# Designing a minibinder against 3-deoxy-8-phosphooctulonate synthase

This site on bacterial 3-deoxy-8-phosphooctulonate synthase poses a mixed chemical problem: a strand offering backbone hydrogen bonds lies beside hydrophobic side chains and helices studded with charges. A binder must cover the greasy surface without stranding polar groups. All structures and outcomes here come from prediction, not from experiment.

Target: MKPWRKTGAVINVKKPQFVSPGQMGNIVDKFKEGGNEKVILCDRGANFGYDNLVVDMLGFSIMKKVSGNSPVIFDVTHALQCRDPFGAASGGRRAQVAELARAGMAVGLAGLFIEAHPDPEHAKCDGPSALPLAKLEPFLKQMKAIDDLVKGFEELDTSK

Starting binder: MKVQIPFGDKDLSEEAKKLFDEKFEEALKEVRKVVKAVKEGKKATAKLELDDGKYYFIFRIKIN

Computed backbone of the complex, before any changes:
Amino acid sequence: MKPWRKTGAVINVKKPQFVSPGQMGNIVDKFKEGGNEKVILCDRGANFGYDNLVVDMLGFSIMKKVSGNSPVIFDVTHALQCRDPFGAASGGRRAQVAELARAGMAVGLAGLFIEAHPDPEHAKCDGPSALPLAKLEPFLKQMKAIDDLVKGFEELDTSK
Amino acid sequence: MKVQIPFGDKDLSEEAKKLFDEKFEEALKEVRKVVKAVKEGKKATAKLELDDGKYYFIFRIKIN
Repeated sequence: MKPWRKTGAVINVKKPQFVSPGQMGNIVDKFKEGGNEKVILCDRGANFGYDNLVVDMLGFSIMKKVSGNSPVIFDVTHALQCRDPFGAASGGRRAQVAELARAGMAVGLAGLFIEAHPDPEHAKCDGPSALPLAKLEPFLKQMKAIDDLVKGFEELDTSK
Repeated sequence: MKVQIPFGDKDLSEEAKKLFDEKFEEALKEVRKVVKAVKEGKKATAKLELDDGKYYFIFRIKIN
């Protein structure tokens, strides 16, 4: 059993790939029982088959609900990791970072977590899914534009 | 390099949106400084925290 953290600290809790979004409620409850009221949840993909991760876009809102409205962030570059049988994991998944991030931002996220690298083709690890560092600012501006749009929407009441 | 950028939740108020917009601009300034430092071969980190009792968030850049 790990010792609990002091009250007042902001805690970033990453969802394991084998845990459902709903199960994160129990994990958050344990942190809150330990005096950690300020919890941020991070989704980074879920197991799908042998070599792939997929993102359950419904999971963001589920985690927010079961955690009592904790902020939910999305680790985009981790969710794009995959096994390539030829050992060349570069290019294809990195090219999809922006489109996956835009999809997550359209759901409504509290933030993003990404891996960026000045030379991702020669990175020792995470290079195949890492955003080139030179693209970081234009990428964030695109995400901010979507965030502004989504936050401007009035909530649709579907109960009537 | 690991980057965590705060956008904030869906706004329930104009004041909350303004707060997170301000933090986003602060984060962009830090991104520019880190990018410049890395291009010069230097190590760089940045961390900004928001904790005003109701809203809390961490912006973070760390070079591995």

The 64-residue binder pairs its first strand with the target's strand and lays its helix against the target's helices. Mutations are always in the binder, and each step is compared with the reference, the best design so far.

## Step 1: Phe7Leu, Phe24Asn, Phe57Tyr, Arg60Lys

Per the model, these mutations probably lower affinity. Leu7 loses the ring's contacts with target Leu112, Met143 and Lys144, and Asn24 lets go of target Leu140. Tyr57 newly reaches target Pro71 and Ala110, apparently too little to repay two lost rings.

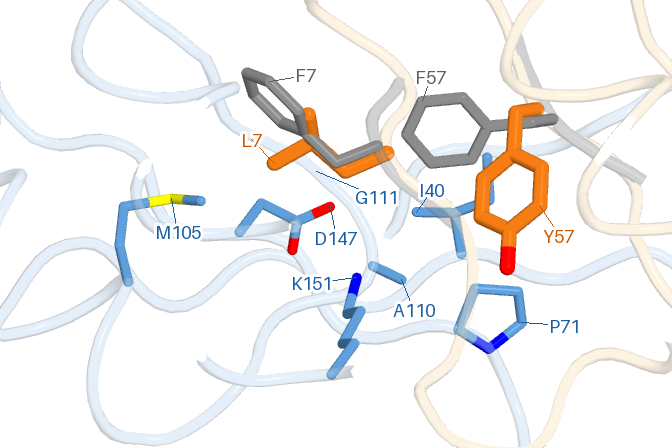
Phe7Leu and Phe57Tyr near target Pro71, Met105 and Asp147, with old side chains gray, new ones orange and target residues blue. Throughout, dashed lines are the polar contacts of just the one model drawn; the text follows the consensus of the predictions, so the two can differ.

## Step 2: Val3Phe, Gln4Asn, Leu28Ala, Tyr56Ala

Given this set, the model would expect greatly diminished binding. Phe3 keeps its backbone pairing, but Asn4 loses target Asn12 and Ile73. Ala28 abandons target Leu140 and Lys141, and Ala56 gives up most of the tyrosine's patch: target Val10, Lys38, Ile40 and Pro71. Several surfaces are uncovered at once.

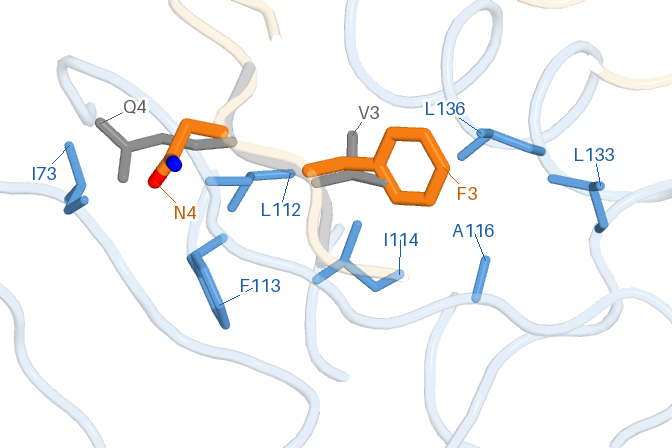
Val3Phe and Gln4Asn with target Ile73, Phe113 and Leu133.

## Step 3: Phe24Arg, Tyr56Leu, Ile58Ala

Basically, this trio pushes predicted binding downward. Arg24 trades hydrophobic contact with target Leu140 for a positive charge beside target Lys144, a likely repulsion. Leu56 only grazes the tyrosine's patch, and Ala58 leaves target Val10.

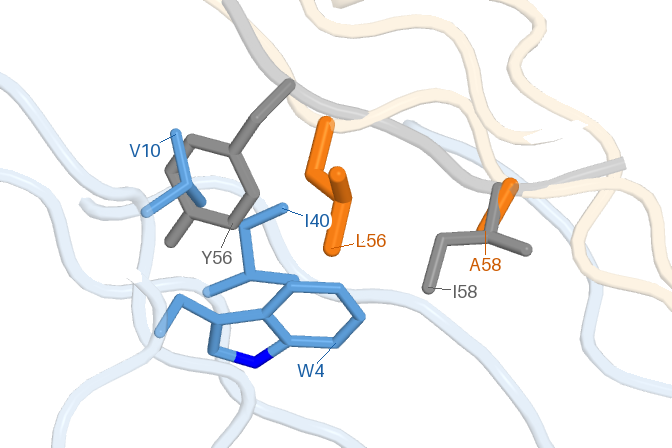
Tyr56Leu and Ile58Ala near target Val10 and Ile40, with the old binder overlaid on the new pose.

## Step 4: Gly8Val, Asp9Trp, Phe24Val

These mutations probably lower affinity sharply, and the model cannot place the binder reliably. In the reference, the Gly8 backbone bonds to target Ala110 and Lys151, and Asp9 pairs with target Lys64. Bulk may disrupt this loop, but Phe24 also loses its ring, so the cause is uncertain.

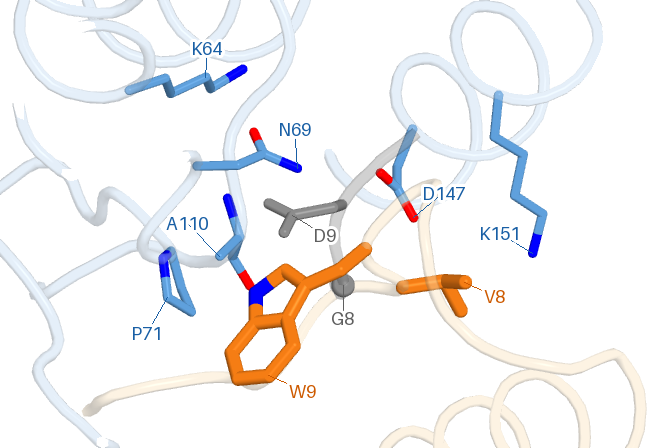
Asp9Trp and Gly8Val with target Lys64, Ala110 and Lys151.

## Step 5: Val31Trp

Given Val31Trp, the model would expect weaker binding. The indole touches target Leu136, as valine does, while binder Arg32 loses its packing against target Glu137. The extra bulk seems to disturb a neighbor without finding a new partner.

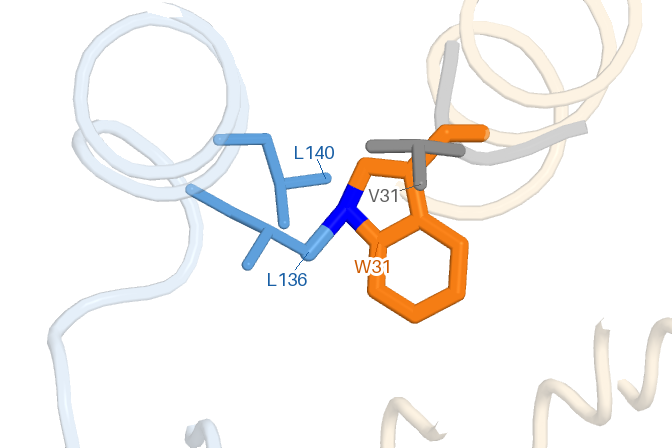
Val31Trp beside target Leu136 and Leu140.

## Step 6: Gln4Lys, Gly8His, Asp21Glu, Arg32Gln

Together these push predicted binding downward. The binder shifts, Lys4 holds none of the glutamine's contacts, and His8 loses both of the glycine's backbone bonds, again suggesting a loop that dislikes bulk there. Glu21 keeps the salt bridge to target Lys144, while Gln32 replaces the one to target Glu137 with a hydrogen bond.

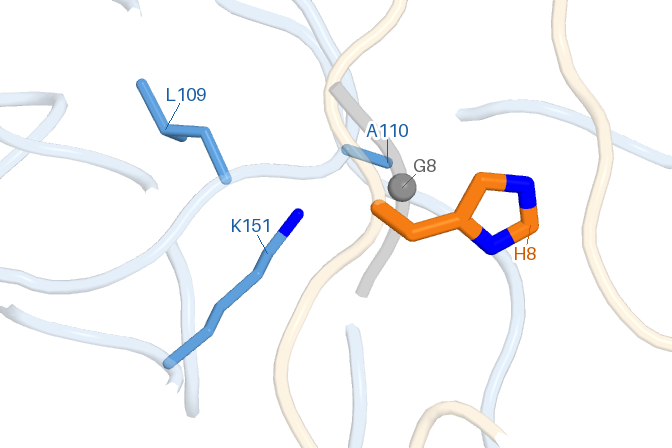
Gly8His with target Leu109, Ala110 and Lys151.

## Step 7: Arg32Tyr, Val38Tyr, Phe57Leu

Per the model, these probably leave affinity about unchanged. Tyr32 gives up the salt bridge to target Glu137 but also removes a charge near target Lys141, effects that may cancel. Tyr38 keeps target Pro118 and loses Leu133. The starting design remains the reference.

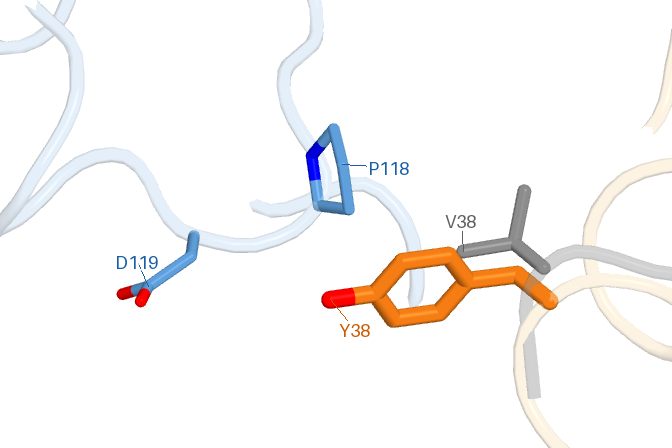
Val38Tyr near target Pro118 and Asp119, with the old binder overlaid on the new pose.

## Step 8: Gln4Met, Pro6Met, Asp9Glu, Arg60Thr

Given these four, the model would expect improved binding, and this becomes the reference. Met4 gives up the hydrogen bond to target Asn12 but keeps Ile73 and Phe113. Where proline makes only glancing contact, Met6 lies against target Ile40, Ile73 and Ala110. Glu9 preserves the salt bridge, and Thr60 has no partner. Fuller hydrophobic coverage is a plausible explanation, though no mutation is isolated.

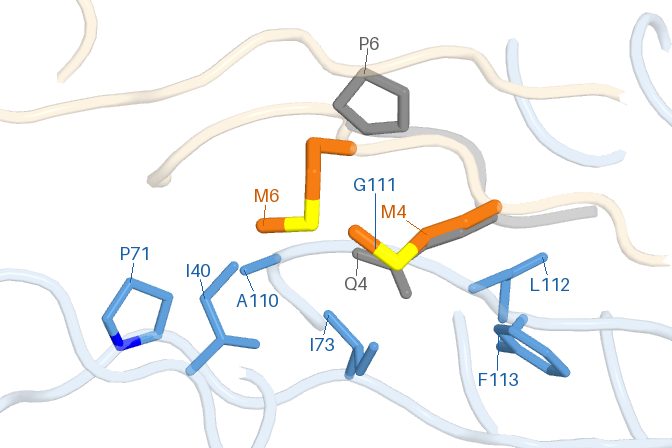
Gln4Met and Pro6Met with target Ile40, Ile73 and Phe113.

## Step 9: Met1Leu, Lys2Met, Asp51Glu

This set moves predicted binding downward. Leu1 reproduces the methionine's contacts, and Met2 adds target Glu115. However, Glu51 loses the salt bridge to target Lys38, perhaps because the longer chain misplaces its charge, and binder Val3 slips off target Leu136.

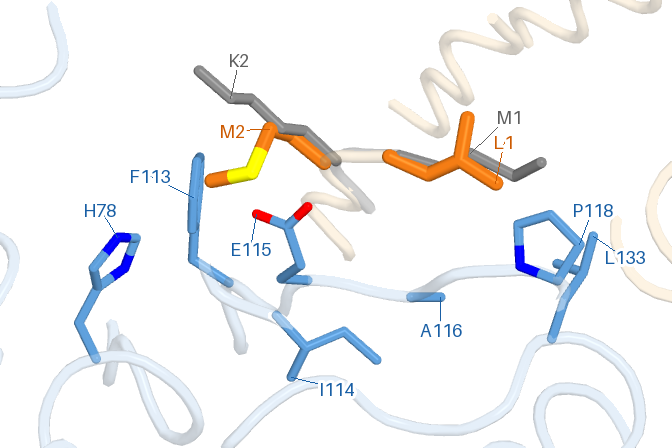
Met1Leu and Lys2Met with target Phe113, Glu115 and Leu133.

## Step 10: Lys2Val, Val3Ala, Arg32Phe, Tyr56Ala

Per the model, these probably lower affinity substantially. Ala3 keeps its backbone bond but loses side-chain contact with target Ile114 and Leu136, Ala56 leaves target Val10 and Lys38, and Phe32 cannot form the salt bridge. Strand pairing seems to need side-chain packing around it.

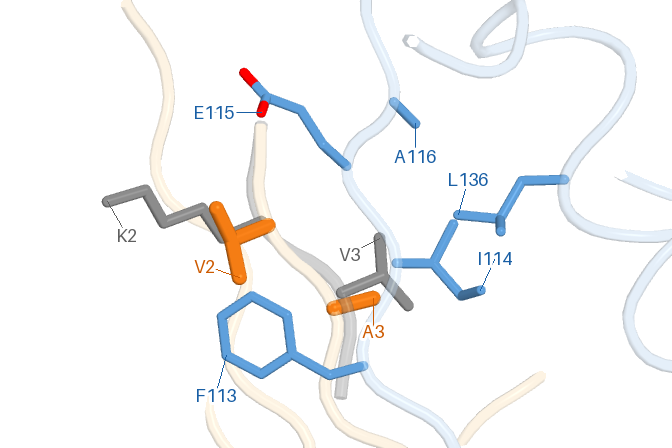
Val3Ala and Lys2Val with target Phe113, Ile114 and Leu136.

## Step 11: Phe7Met

Given Phe7Met, the model would expect diminished binding. Methionine keeps the backbone bonds and most contacts in the pocket around target Met105 and Met143, but loses Leu112. A flat, rigid ring probably fills this space better than a flexible chain.

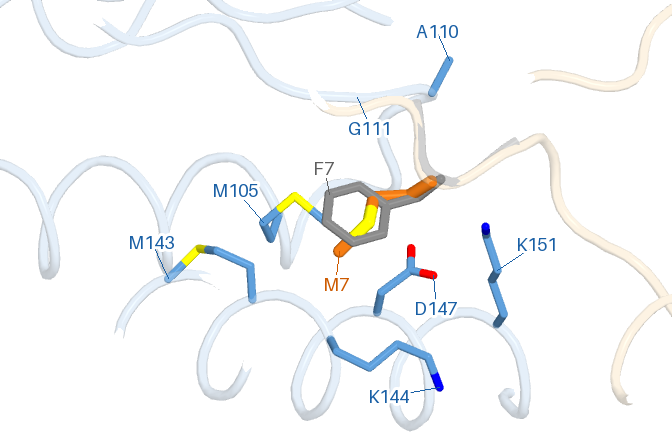
Phe7Met among target Met105, Met143, Lys144 and Asp147.

## Step 12: Ile5Lys, Phe7Leu, Leu12Gln, Arg32His

These push predicted binding steeply downward. Lys5 loses its backbone pairing with target Leu112 and its contact with Leu140, and Leu7 leaves the pocket for target Pro71. The binder repositions, offering its third strand to the target instead. A charge at a hydrophobic position, combined with a smaller anchor, plausibly undoes the original pairing.

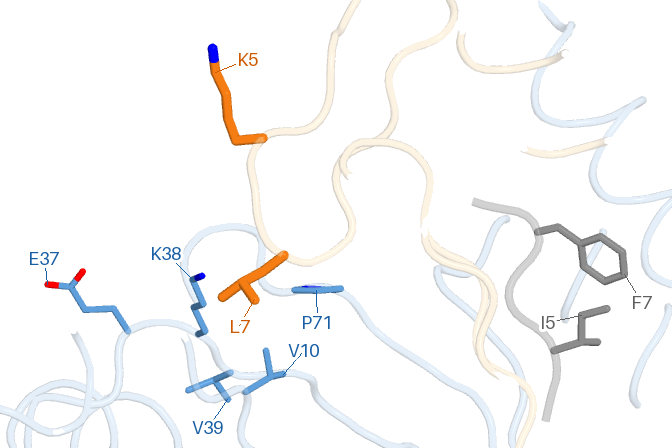
Phe7Leu and Ile5Lys near target Val10, Lys38 and Pro71, with the old binder overlaid on the new pose.

## Step 13: Ala27Gly, Thr45Ser, Lys62Glu

Per the model, these probably boost affinity, and the design becomes the reference. None of the three positions holds a target contact before or after. Binder Met4 gains target Ile40 and binder Met6 gains target Pro71, so any benefit appears indirect.

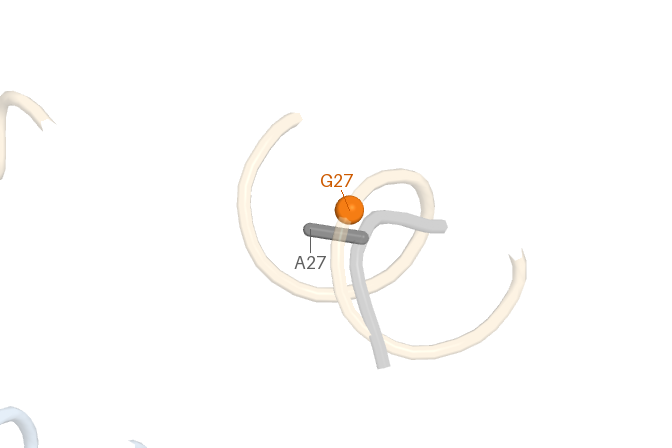
Ala27Gly, with no target residue close enough to draw.

## Step 14: Glu9Ile, Glu15Asp, Leu19Ile

Given these, the model would expect essentially unaltered binding, so the reference stays. Ile9 keeps contact with target Pro71 but loses the salt bridge to target Lys64, which therefore looks dispensable. Positions 15 and 19 stay off the target.

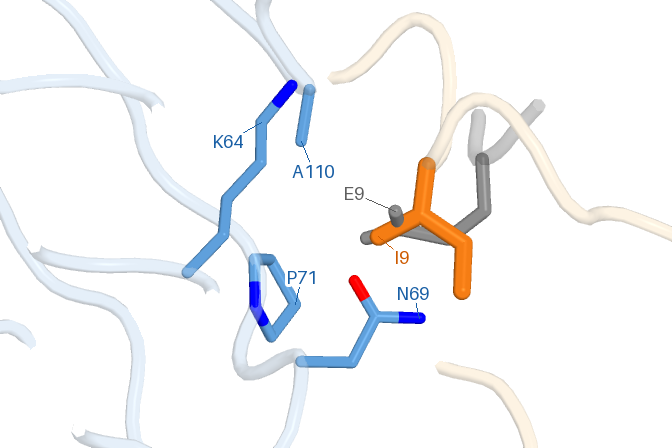
Glu9Ile with target Lys64, Asn69 and Pro71.

## Step 15: Glu9Arg, Phe24Tyr, Asn64Asp

Basically, this trio pushes predicted binding downward. Arg9 loses the salt bridge and brings a positive charge near target Lys151. Tyr24 swaps packing against target Leu140 for a hydrogen bond to its backbone. Asp64 turns a hydrogen bond with target Glu115 into a like-charge encounter. Any of these could contribute.

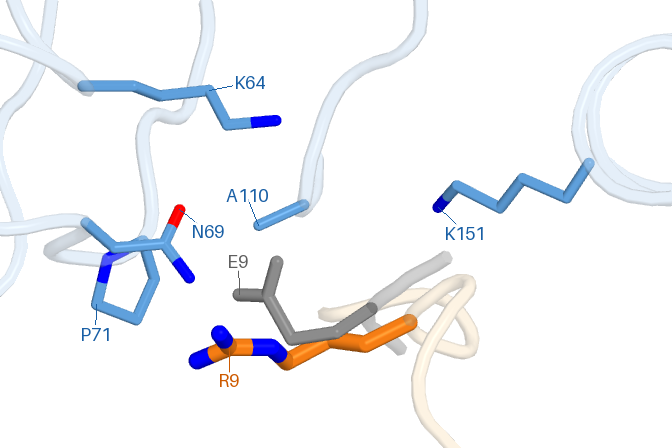
Glu9Arg with target Lys64, Pro71 and Lys151.

## Step 16: Leu12Met

Per the model, Leu12Met probably boosts affinity, and it joins the reference. Neither side chain holds the target, but binder Lys10 gains a hydrogen bond to the backbone of target Phe153. Methionine may let the loop settle differently.

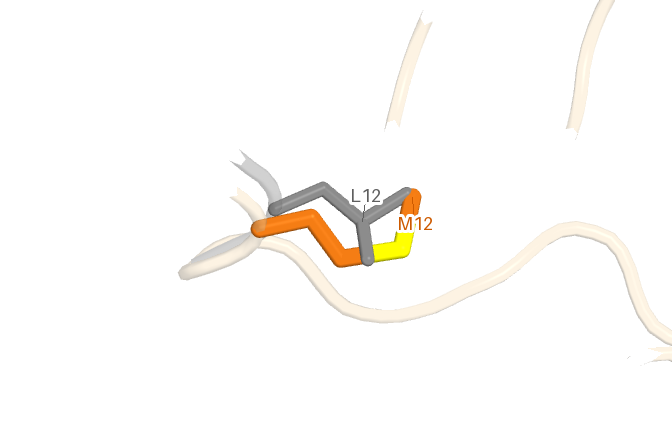
Leu12Met, with no target residue close enough to draw.

## Step 17: Glu49Leu

Given Glu49Leu, the model would expect weaker binding. Glutamate only brushes target Lys6, and leucine has no lasting contact. A loose electrostatic attraction may be lost, but the contacts explain little.

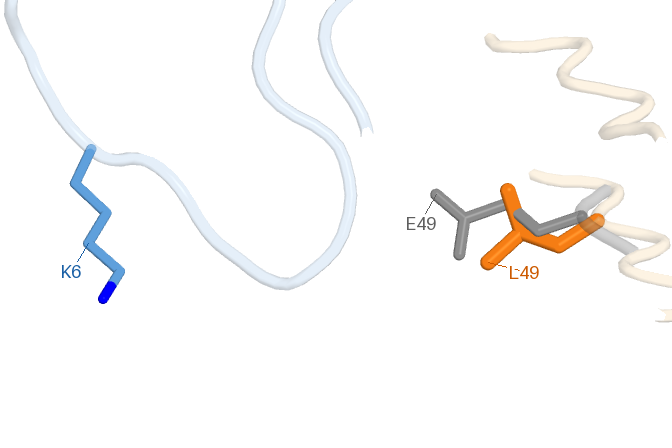
Glu49Leu near target Lys6.

## Step 18: Met6Pro, Glu9Asp, Ile58Met

These send predicted binding downward. Asp9 keeps its salt bridge and Met58 reaches target Val10, but Pro6 vacates target Ile40, Pro71 and Ile73. This partial reversal of step 8 supports a role for Met6 without isolating it.

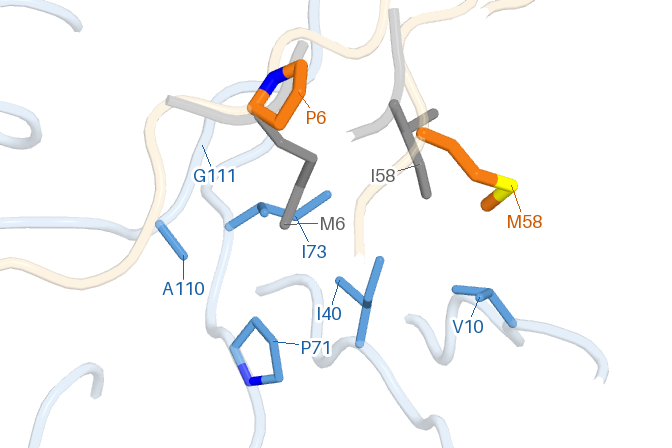
Met6Pro and Ile58Met with target Val10, Ile40, Pro71 and Ile73.

## The resulting design

The best design is the one from step 16, carrying Gln4Met, Pro6Met, Asp9Glu, Leu12Met, Ala27Gly, Thr45Ser, Arg60Thr and Lys62Glu. It is predicted to bind far better than the start, with a confidently modelled interface.

Final binder: MKVMIMFGEKDMSEEAKKLFDEKFEEGLKEVRKVVKAVKEGKKASAKLELDDGKYYFIFTIEIN

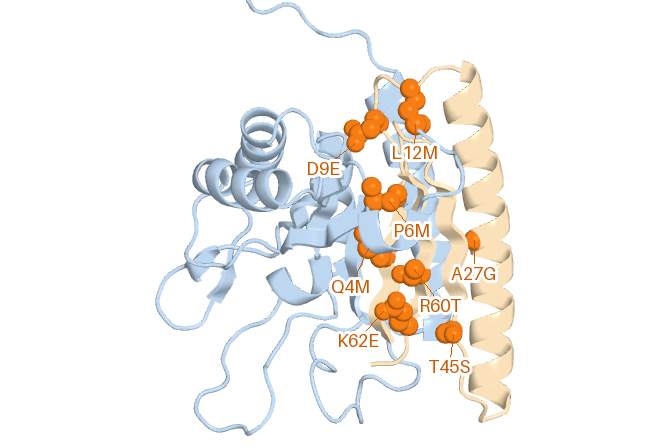
The whole complex, with the target pale blue, the binder pale orange and side chains that differ from the start as orange spheres.

## What this target wants

The predictions favor a binder whose residues 1, 3, 5, 7 and 8 pair through their backbone with the target between Ala110 and Ala116. Hydrophobic side chains surround that pairing: Val3 and Ile5 toward the target's helices, Met4 and Met6 over target Ile73. Phenylalanine is preferred in the pocket at position 7, with glycine following it.

On the binder's helix, the favored design covers target Leu136 and Leu140 with Phe24, Leu28 and a compact Val31. Across the site, Tyr56 covers the patch around target Val10, and Asp51 meets target Lys38. The salt bridges from binder positions 9 and 32 look negotiable, whereas Met12 and Glu49 are preferred despite little direct contact.

The predictions discourage trimming the hydrophobic anchors, putting lysine at 4 or 5, adding bulk at 8 or 31, and placing like charges beside target Lys144 or Glu115. Apart from the bulk at 31 and the ring at 7, these cautions rest on combined mutations and are less certain.